# Reshaping a nanobody against a MerR family regulator

The target was a MerR family transcriptional regulator from Bacillota, or possibly one domain of it.

Target sequence: MFLFDYHGSSDKGAVEMNRKEVQAWFPLRDEELQSFEQAGLYDHPKAENGLMEYDDKDIKRLSLLVTLTQIGMNMEDIKTYIGYERCDIDQKSKKVLLLKKHRQALLEKLHDQQKCIDCLDMLLYDLQGCCCKR

Starting nanobody (VHH) sequence: QVQLQESGGGLVQPGGSLTLSCAASGYTSDFNPIGWFRQAPGKENEGVAAIFVSSGTTTYADSVKGRFTISRDNAKDTVYLRMNSLKPEDTAIYYCASLVIDRVTGDIKRYWGQGTQVTVSS

The two are predicted to dock like this:
């Protein structure tokens, strides 16, 4: 079984990844990766031939950045959140406040979608309602 | 820990469709992408499509956008690659792969399946 772990994917060994390798795993365009890099969102970025190389800490940070993007944070809010992550003084309450802001925005979108479903249900009921009464 | 097994490869005519399956065991979902890579004859491995398991967000290589769809079973044991409008250049061995962040150490580990052959013959 372990003998069939092919040699090209060292279990211990993926120390650094280039941008192409990162994009093979993460749903990010060149523009988005570049914007994260230019925004200085990595603690100790390392360049090789002018292009960023991603170590395990960078990949872990990138995974967080993808999550924040997916919940709807724009770049300004992402920078703010990462600033709180980096601060030596615990900024837990500020992180919670920012996350609650986005949670509320998501709830509002959910309520809007429910209203759309309610409208759809009303139309369906009118079309499929009791044929004895209209 | 993580074990990946591909299935669904085969021979198909240009313009045809094929769906690959990847059965994953021992997989942990948080912040872990799982996806498909391929190696064509005489070429290096290239990423094809990946899905970010927790959110369902996907990425695709430019060469397959609009033709391939990656998806995940609600039970989260299986990842699919639905391939439409197949071209001869899609001929390759397709590998399921996962990038796993160890929650204790923070180490990143890569897991690969054995591969399944897809041949698009004119």
């Amino acid at each position: 079984m372990f003998l069939f772990d092919y040699h090209g994917s060292s279990d211990k060994g993926a120390v650094e990844m280039n941008r192409k390798e990162v994009q093979a795993w993460f749903p990010l365009r060149d523009e988005e990766l570049q914007s994260f890099e230019q925004a200085g969102l990595y603690d100790h970025p390392k360049a090789e031939n002018g292009l960023m190389e991603y170590d395990d800490k960078d990949i872990k940070r990138l995974s967080l950045l993808v999550t924040l993007t997916q919940i709807g944070m724009n770049m300004e809010d992402i920078k703010t959140y990462i600033g709180y992550e980096r601060c030596d003084i615990d900024q837990k309450s500020k992180k919670v406040l920012l996350l609650k802001k986005h949670r509320q925005a998501l709830l509002e979108k959910l309520h809007d979608q429910q209203k759309c479903i309610d409208c759809l249900d009303m139309l369906l009921y009118d079309l499929q309602g009791c044929c004895c009464k209209r | 820990q993580v074990q990946l097994q591909e299935s669904g490869g085969g021979l198909v005519q240009p313009g045809g469709s094929l769906t690959l399956s990847c059965a994953a065991s021992g997989y942990t979902s948080d912040f872990n992408p799982i996806g498909w890579f391929r190696q064509a004859p005489g070429k290096e491995n290239e990423g094809v499509a990946a899905i970010f398991v927790s959110s369902g967000t996907t990425t695709y290589a430019d060469s397959v956008k609009g033709r391939f769809t990656i998806s995940r079973d609600n039970a989260k044991d299986t990842v699919y690659l639905r391939m439409n409008s197949l071209k001869p250049e899609d001929t390759a061995i397709y590998y399921c792969a996962s990038l796993v962040i160890d929650r204790v150490t923070g180490d990143i580990k890569r897991y690969w399946g054995q591969g399944t052959q897809v041949t698009v013959s004119s």

The site brought together the target's Ala24, Trp25, Phe26 and Pro27, a helical stretch from Asp56 to Gln70, and Tyr6 in an N-terminal loop. Numbering is sequential along each chain and follows no antibody scheme. All structures and binding outcomes here were computed predictions, and none was measured in an assay.

Each variant was made from the best design so far, called the template, and compared with it.

## I108K

I108K, in CDR3, was predicted to be unfavorable for binding. The binder's Ile108 had rested against the target's Asp56 and Ile59, but the lysine variant could not be placed reliably, so its contacts were unknown. A long, charged side chain may have been a poor neighbor for Ile59, even with an acid close by. The starting design remained the template.

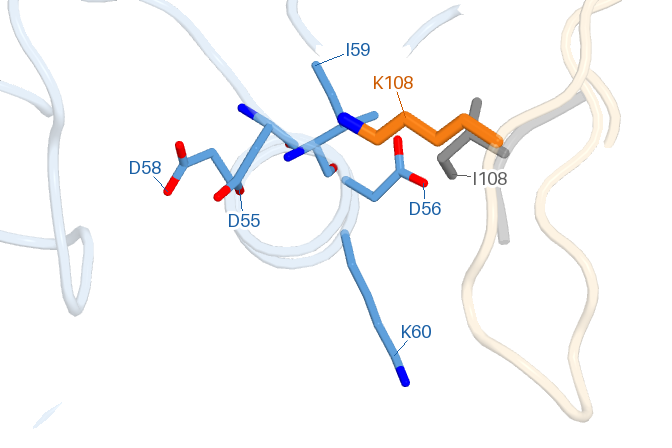
I108K laid onto the earlier pose, with the old side chain in gray, the new one in orange and target residues, including Asp56 and Ile59, in blue. Dashes in these pictures mark polar contacts in a single prediction; a bond that most other predictions lack is treated as absent in the text.

## T57A

Modelling T57A, in CDR2, suggested better binding to the target. Threonine had leaned on the target's Pro27, which alanine only grazed. Elsewhere, the binder's Pro33 gained contact with the target's Phe26, and its Arg110 with Trp25. Trimming the side chain may have let the binder settle against these aromatic rings. This variant became the template.

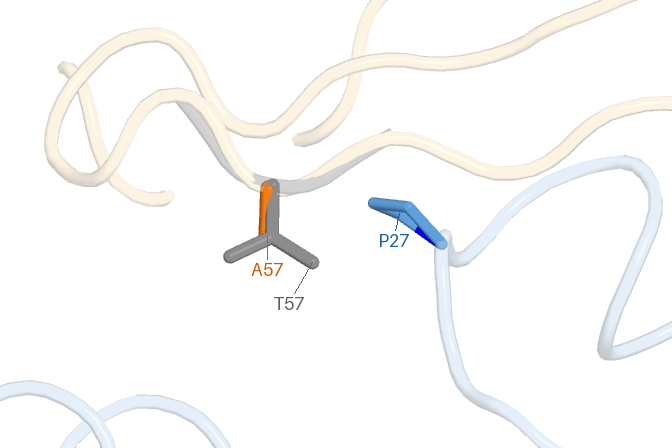
T57A beside the target's Pro27, with the old binder laid onto the new pose.

## F52I

With F52I adopted in CDR2, the target was expected to be held about equally tightly. Phenylalanine had reached the target's Phe26, Pro27, Val66 and Gln70, whereas isoleucine met only Pro27. The binder's Trp112 also stopped resting on the target's Tyr6. The ring's wider reach was apparently dispensable, but the template was kept.

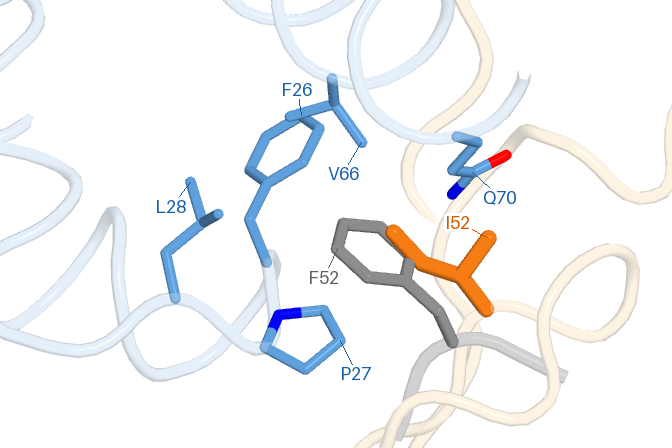
F52I near the target's Phe26, Pro27, Val66 and Gln70.

## F52I and I108V

Together, F52I and I108V improved predicted binding. Ile52 again met only the target's Pro27, while Val108 kept isoleucine's contacts with Asp56 and Ile59. The binder's Asn45, Tyr95 and Ile101 gained the target's Phe2, Phe4 and Lys60 respectively, although its Arg110 lost packing against Trp25 and its Trp112 against Tyr6.

Since F52I alone had been neutral, the gain probably came from the smaller side chain at 108 or from the pairing. Both changes entered the template.

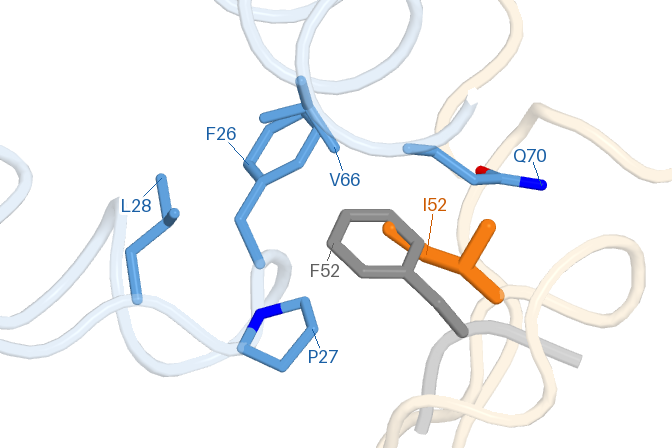
F52I in the paired variant, with the target's Phe26, Pro27, Val66 and Gln70.

## F31L

With F31L, in CDR1, the binder's modelled hold on the target was essentially unchanged. Phenylalanine had lain against the target's Thr67, which leucine scarcely reached, and the binder's Gln114 lost the target's Tyr6. Neither contact seemed decisive, and the template kept Phe31.

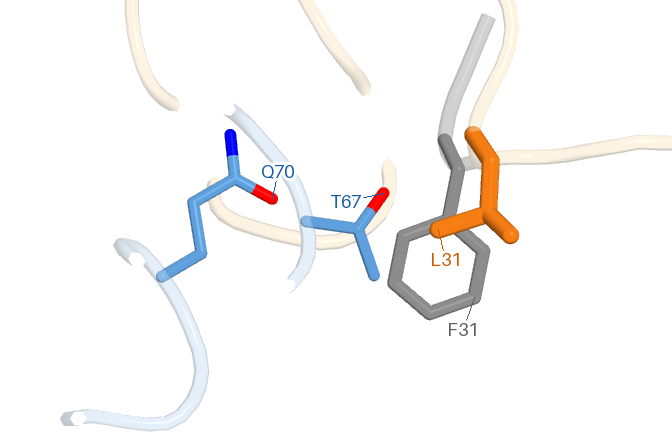
F31L beside the target's Thr67 and Gln70.

## P33F

P33F, in CDR1, was computed to be roughly neutral for binding. Like proline, phenylalanine sat against the target's Trp25 and Phe26. However, the binder's Ser55, Ala57 and Leu99 lost packing against the target's Gln70, Pro27 and Phe26 respectively. Any benefit from the large ring may have been offset by displacing other contacts. The change was dropped.

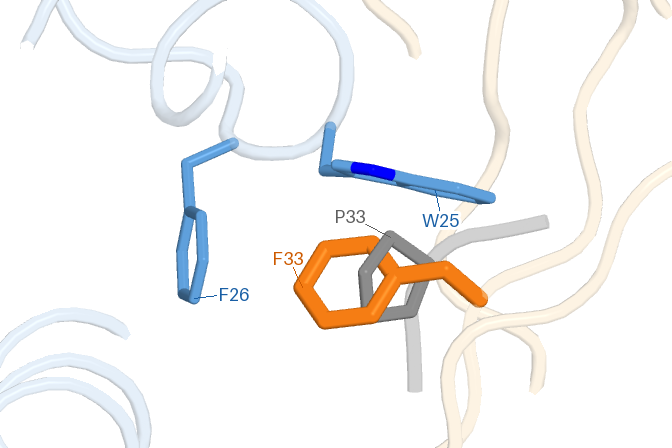
P33F with the target's Trp25 and Phe26.

## P33L

The prediction for P33L pointed to better binding. Leucine kept proline's contacts with the target's Trp25 and Phe26, and the pose shifted. The binder's Phe31 reached the target's Ser63, while its Asn45 and Tyr95 met Leu3. In exchange, its Ser55 and Lys109 lost packing against the target's Gln70 and Ser10, and its Thr59 lost a hydrogen bond to the Gln23 backbone.

A branched aliphatic side chain may have fitted the aromatic pair more closely than either compact proline or bulky phenylalanine. P33L was carried into the template.

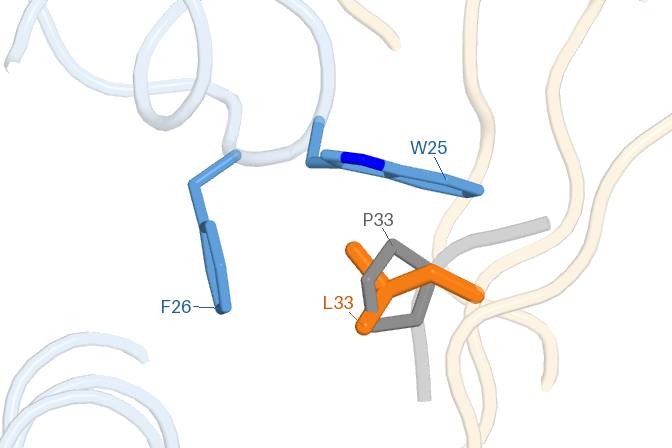
P33L with the target's Trp25 and Phe26.

## D107T

Adopting D107T, in CDR3, was predicted to leave the target held about as tightly. Neither side chain made lasting contact with it. The binder's Arg110 lost its salt bridge to the target's Asp56 and its hydrogen bond to the Val15 backbone, but met Trp25. The binder's Val108 gained the target's Val15, while its Tyr95 lost Leu3. These exchanges may have cancelled out, and Asp107 stayed.

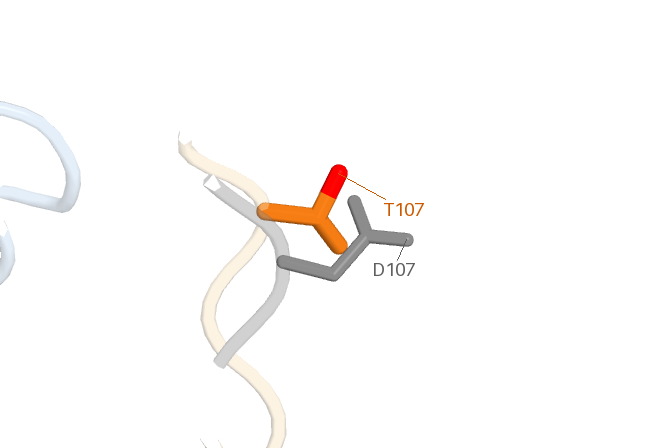
D107T, with no target residue near enough to be drawn.

## R103Y and K109R

R103Y with K109R, both in CDR3, made little difference to predicted binding. Arg103 had hydrogen-bonded through its backbone to the target's Lys60, and also to Thr67 and the Ser63 backbone. Tyr103 instead lay against Lys60 and bonded to Ser63. Arg109 brushed the target's Val15, whereas lysine had lacked a steady partner.

As the pose shifted, the binder's Arg110 gained a salt bridge to the target's Asp11 and contact with Trp25, but some packing against Leu3 and Ser63 was lost. Neither change was kept.

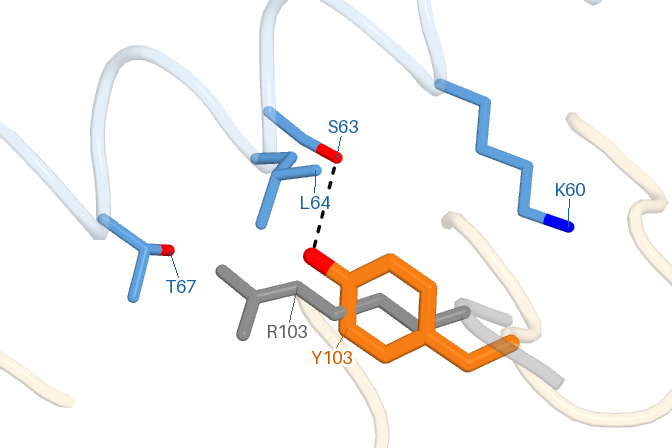
R103Y in the paired variant, with the target's Lys60, Ser63, Leu64 and Thr67.

## L33T and T59N

With L33T in CDR1 and T59N in CDR2, the binder's predicted hold loosened. Thr33 still touched the target's Trp25 and added a hydrogen bond to its backbone, and Asn59 still touched Pro27, but both positions lost Phe26. Among other rearrangements, the binder's Phe31 gained the target's Phe26 and Val66, while its Ala50 and Ala57 left Trp25 and Pro27.

More polar side chains may have covered this hydrophobic patch less well, though neither change was tested alone. The template stood.

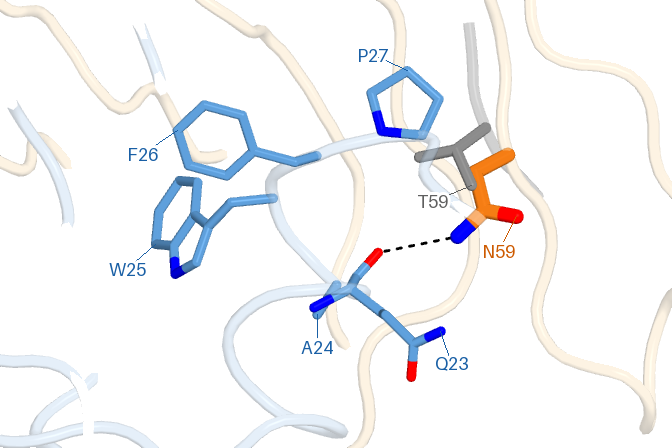
T59N beside the target's stretch from Gln23 to Pro27.

## R103Y

R103Y alone was predicted to be about neutral for binding. Tyrosine preserved the hydrogen bonds to the target's Lys60 and Thr67, and rested against Ser63 instead of bonding to its backbone. The binder's Trp112 lost the target's Leu3. A positive charge therefore seemed unnecessary at 103, although the template retained arginine.

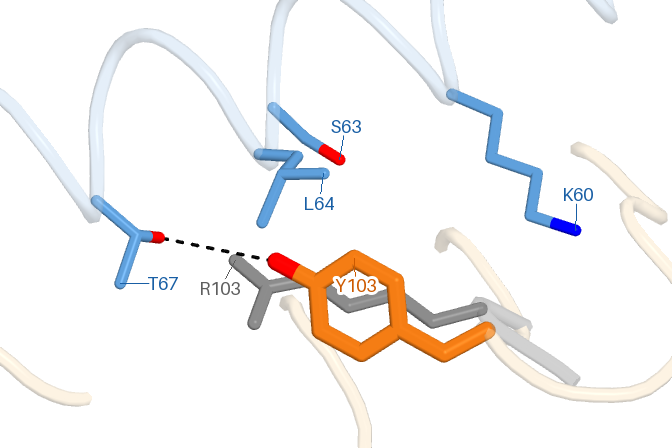
R103Y with the target's Lys60, Ser63, Leu64 and Thr67.

## L33I

Modelling L33I suggested essentially unchanged binding. Isoleucine covered the target's Trp25 and Phe26 as leucine had, although the binder's Asn45 and Tyr95 slipped off the target's Leu3. Size and hydrophobicity appeared to matter more here than where the side chain branched. Leu33 remained in the template.

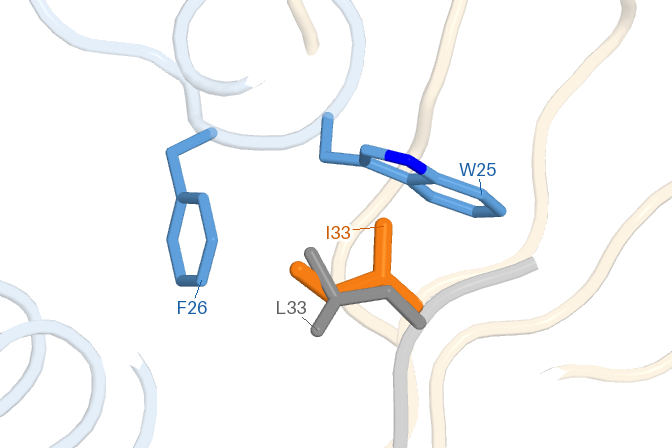
L33I with the target's Trp25 and Phe26.

## I101F and R110P

With I101F and R110P adopted in CDR3, the target was expected to be held more weakly. Phe101 kept isoleucine's contacts with the target's Ile59, Lys60 and Ser63. Pro110 touched the target's Leu3 and Val15, but lacked arginine's salt bridge to Asp56 and hydrogen bond to the Val15 backbone. The pose shifted, moving the binder's Ile52 from the target's Pro27 to Phe26 and Val66.

The D107T variant had lost the same polar bonds without penalty, so proline's rigid backbone or the added bulk at 101 may have contributed. The two could not be separated, and both were dropped.

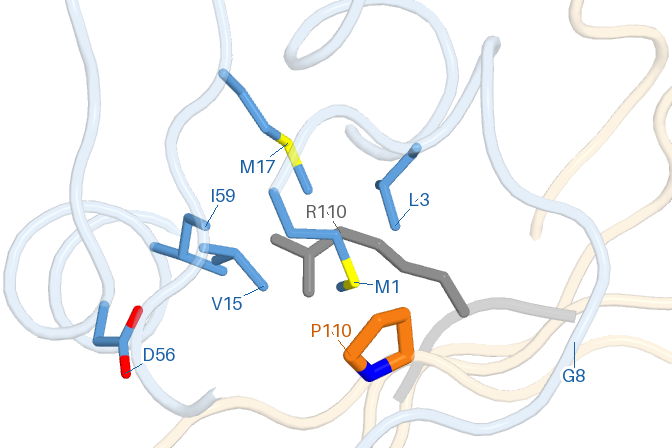
R110P among target residues including Leu3, Val15 and Asp56.

## K109R

K109R alone made no appreciable difference to computed binding. Lysine had made no stable contact, and arginine only skimmed the target's Val15, suggesting a peripheral position. The binder's Asn45 and Ile101 lost the target's Leu3 and Ser63 respectively. The template kept Lys109.

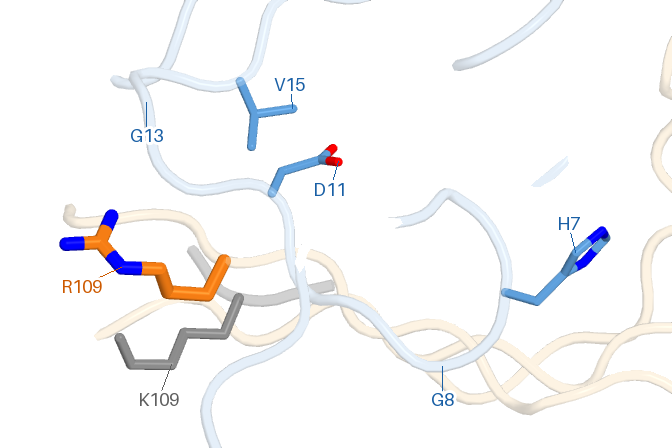
K109R near target residues including Asp11 and Val15.

## L33I and A97V

With L33I in CDR1 and A97V in CDR3, the modelled hold on the target loosened. Ile33 still met the target's Trp25 and Phe26, and Val97, like alanine, met Trp25. The binder's Asn45 and Tyr95 lost the target's Leu3, and its Ile101 lost Ser63.

Because L33I alone had been neutral, the likely cause was A97V, by itself or in combination. Valine's extra methyl groups may have crowded the tryptophan. The pair was not retained.

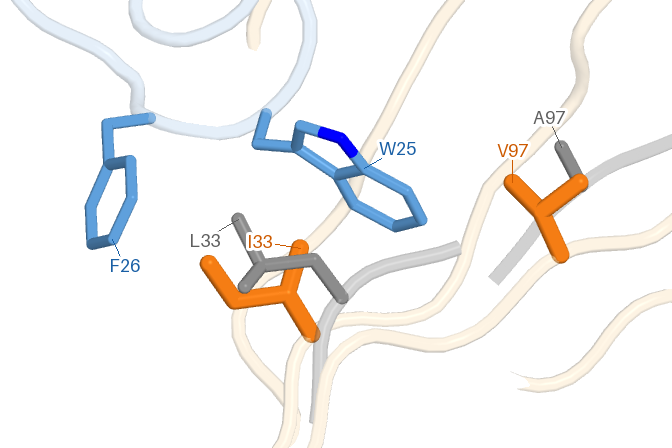
L33I and A97V with the target's Trp25 and Phe26.

## V104Y

V104Y, in CDR3, was predicted to be roughly neutral for binding. Both valine and tyrosine made only glancing contact with the target's Lys60, so the ring apparently found little to engage. The binder's Asn45, Tyr95 and Trp112 all lost the target's Leu3 without evident cost. The template was left as it was.

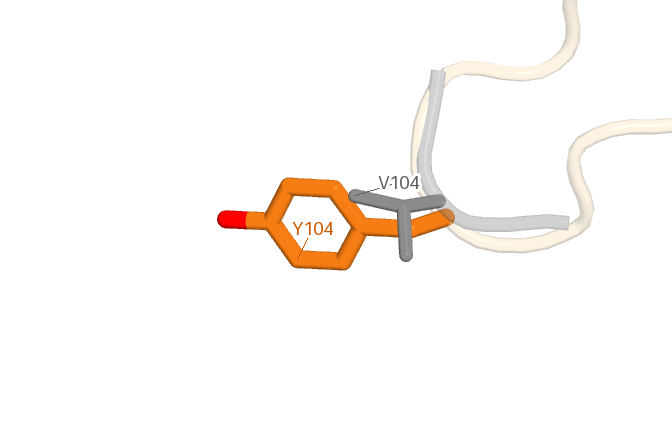
V104Y, with no target residue near enough to be drawn.

## The resulting design

The best design was the template established by P33L, which also carried F52I, T57A and I108V. Its predicted binding was far better than that of the starting nanobody, though its interface was modelled with only moderate confidence.

Final sequence: QVQLQESGGGLVQPGGSLTLSCAASGYTSDFNLIGWFRQAPGKENEGVAAIIVSSGATTYADSVKGRFTISRDNAKDTVYLRMNSLKPEDTAIYYCASLVIDRVTGDVKRYWGQGTQVTVSS

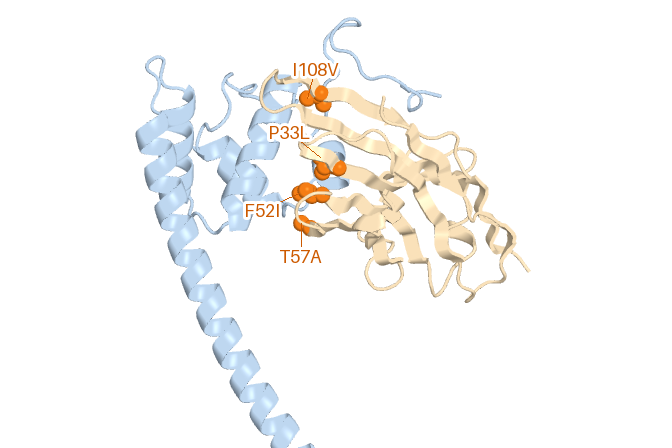
The whole final complex, with the target in pale blue, the binder in pale orange and side chains that differ from the start as orange spheres.

## What this target wanted from a binder

The predictions favored a close hydrophobic fit around the target's Trp25, Phe26 and Pro27. The binder's Leu33, Phe37, Ala50, Ala97 and Leu99 surrounded the tryptophan, while its Ile52, Ala57 and Thr59 covered the proline. Leucine or isoleucine suited position 33, and alanine suited 57 and probably 97. Neither 31 nor 52 needed an aromatic ring.

Along the target's helix, the favored design placed aliphatic Ile101 and Val108 against Ile59, with a hydrogen-bonding arginine at 103, where tyrosine served about as well. Its Arg110 linked the target's Val15 and Asp56, although those bonds appeared replaceable, as did framework contacts with the target's Leu3. The changes tried at binder positions 104, 107 and 109 offered no gain.

The predictions argued against lysine at 108, the polar pair Thr33 and Asn59, Phe101 combined with Pro110, and Val97 alongside Ile33. Overall, they favored modestly sized nonpolar side chains that covered the target's aromatic patch without crowding it.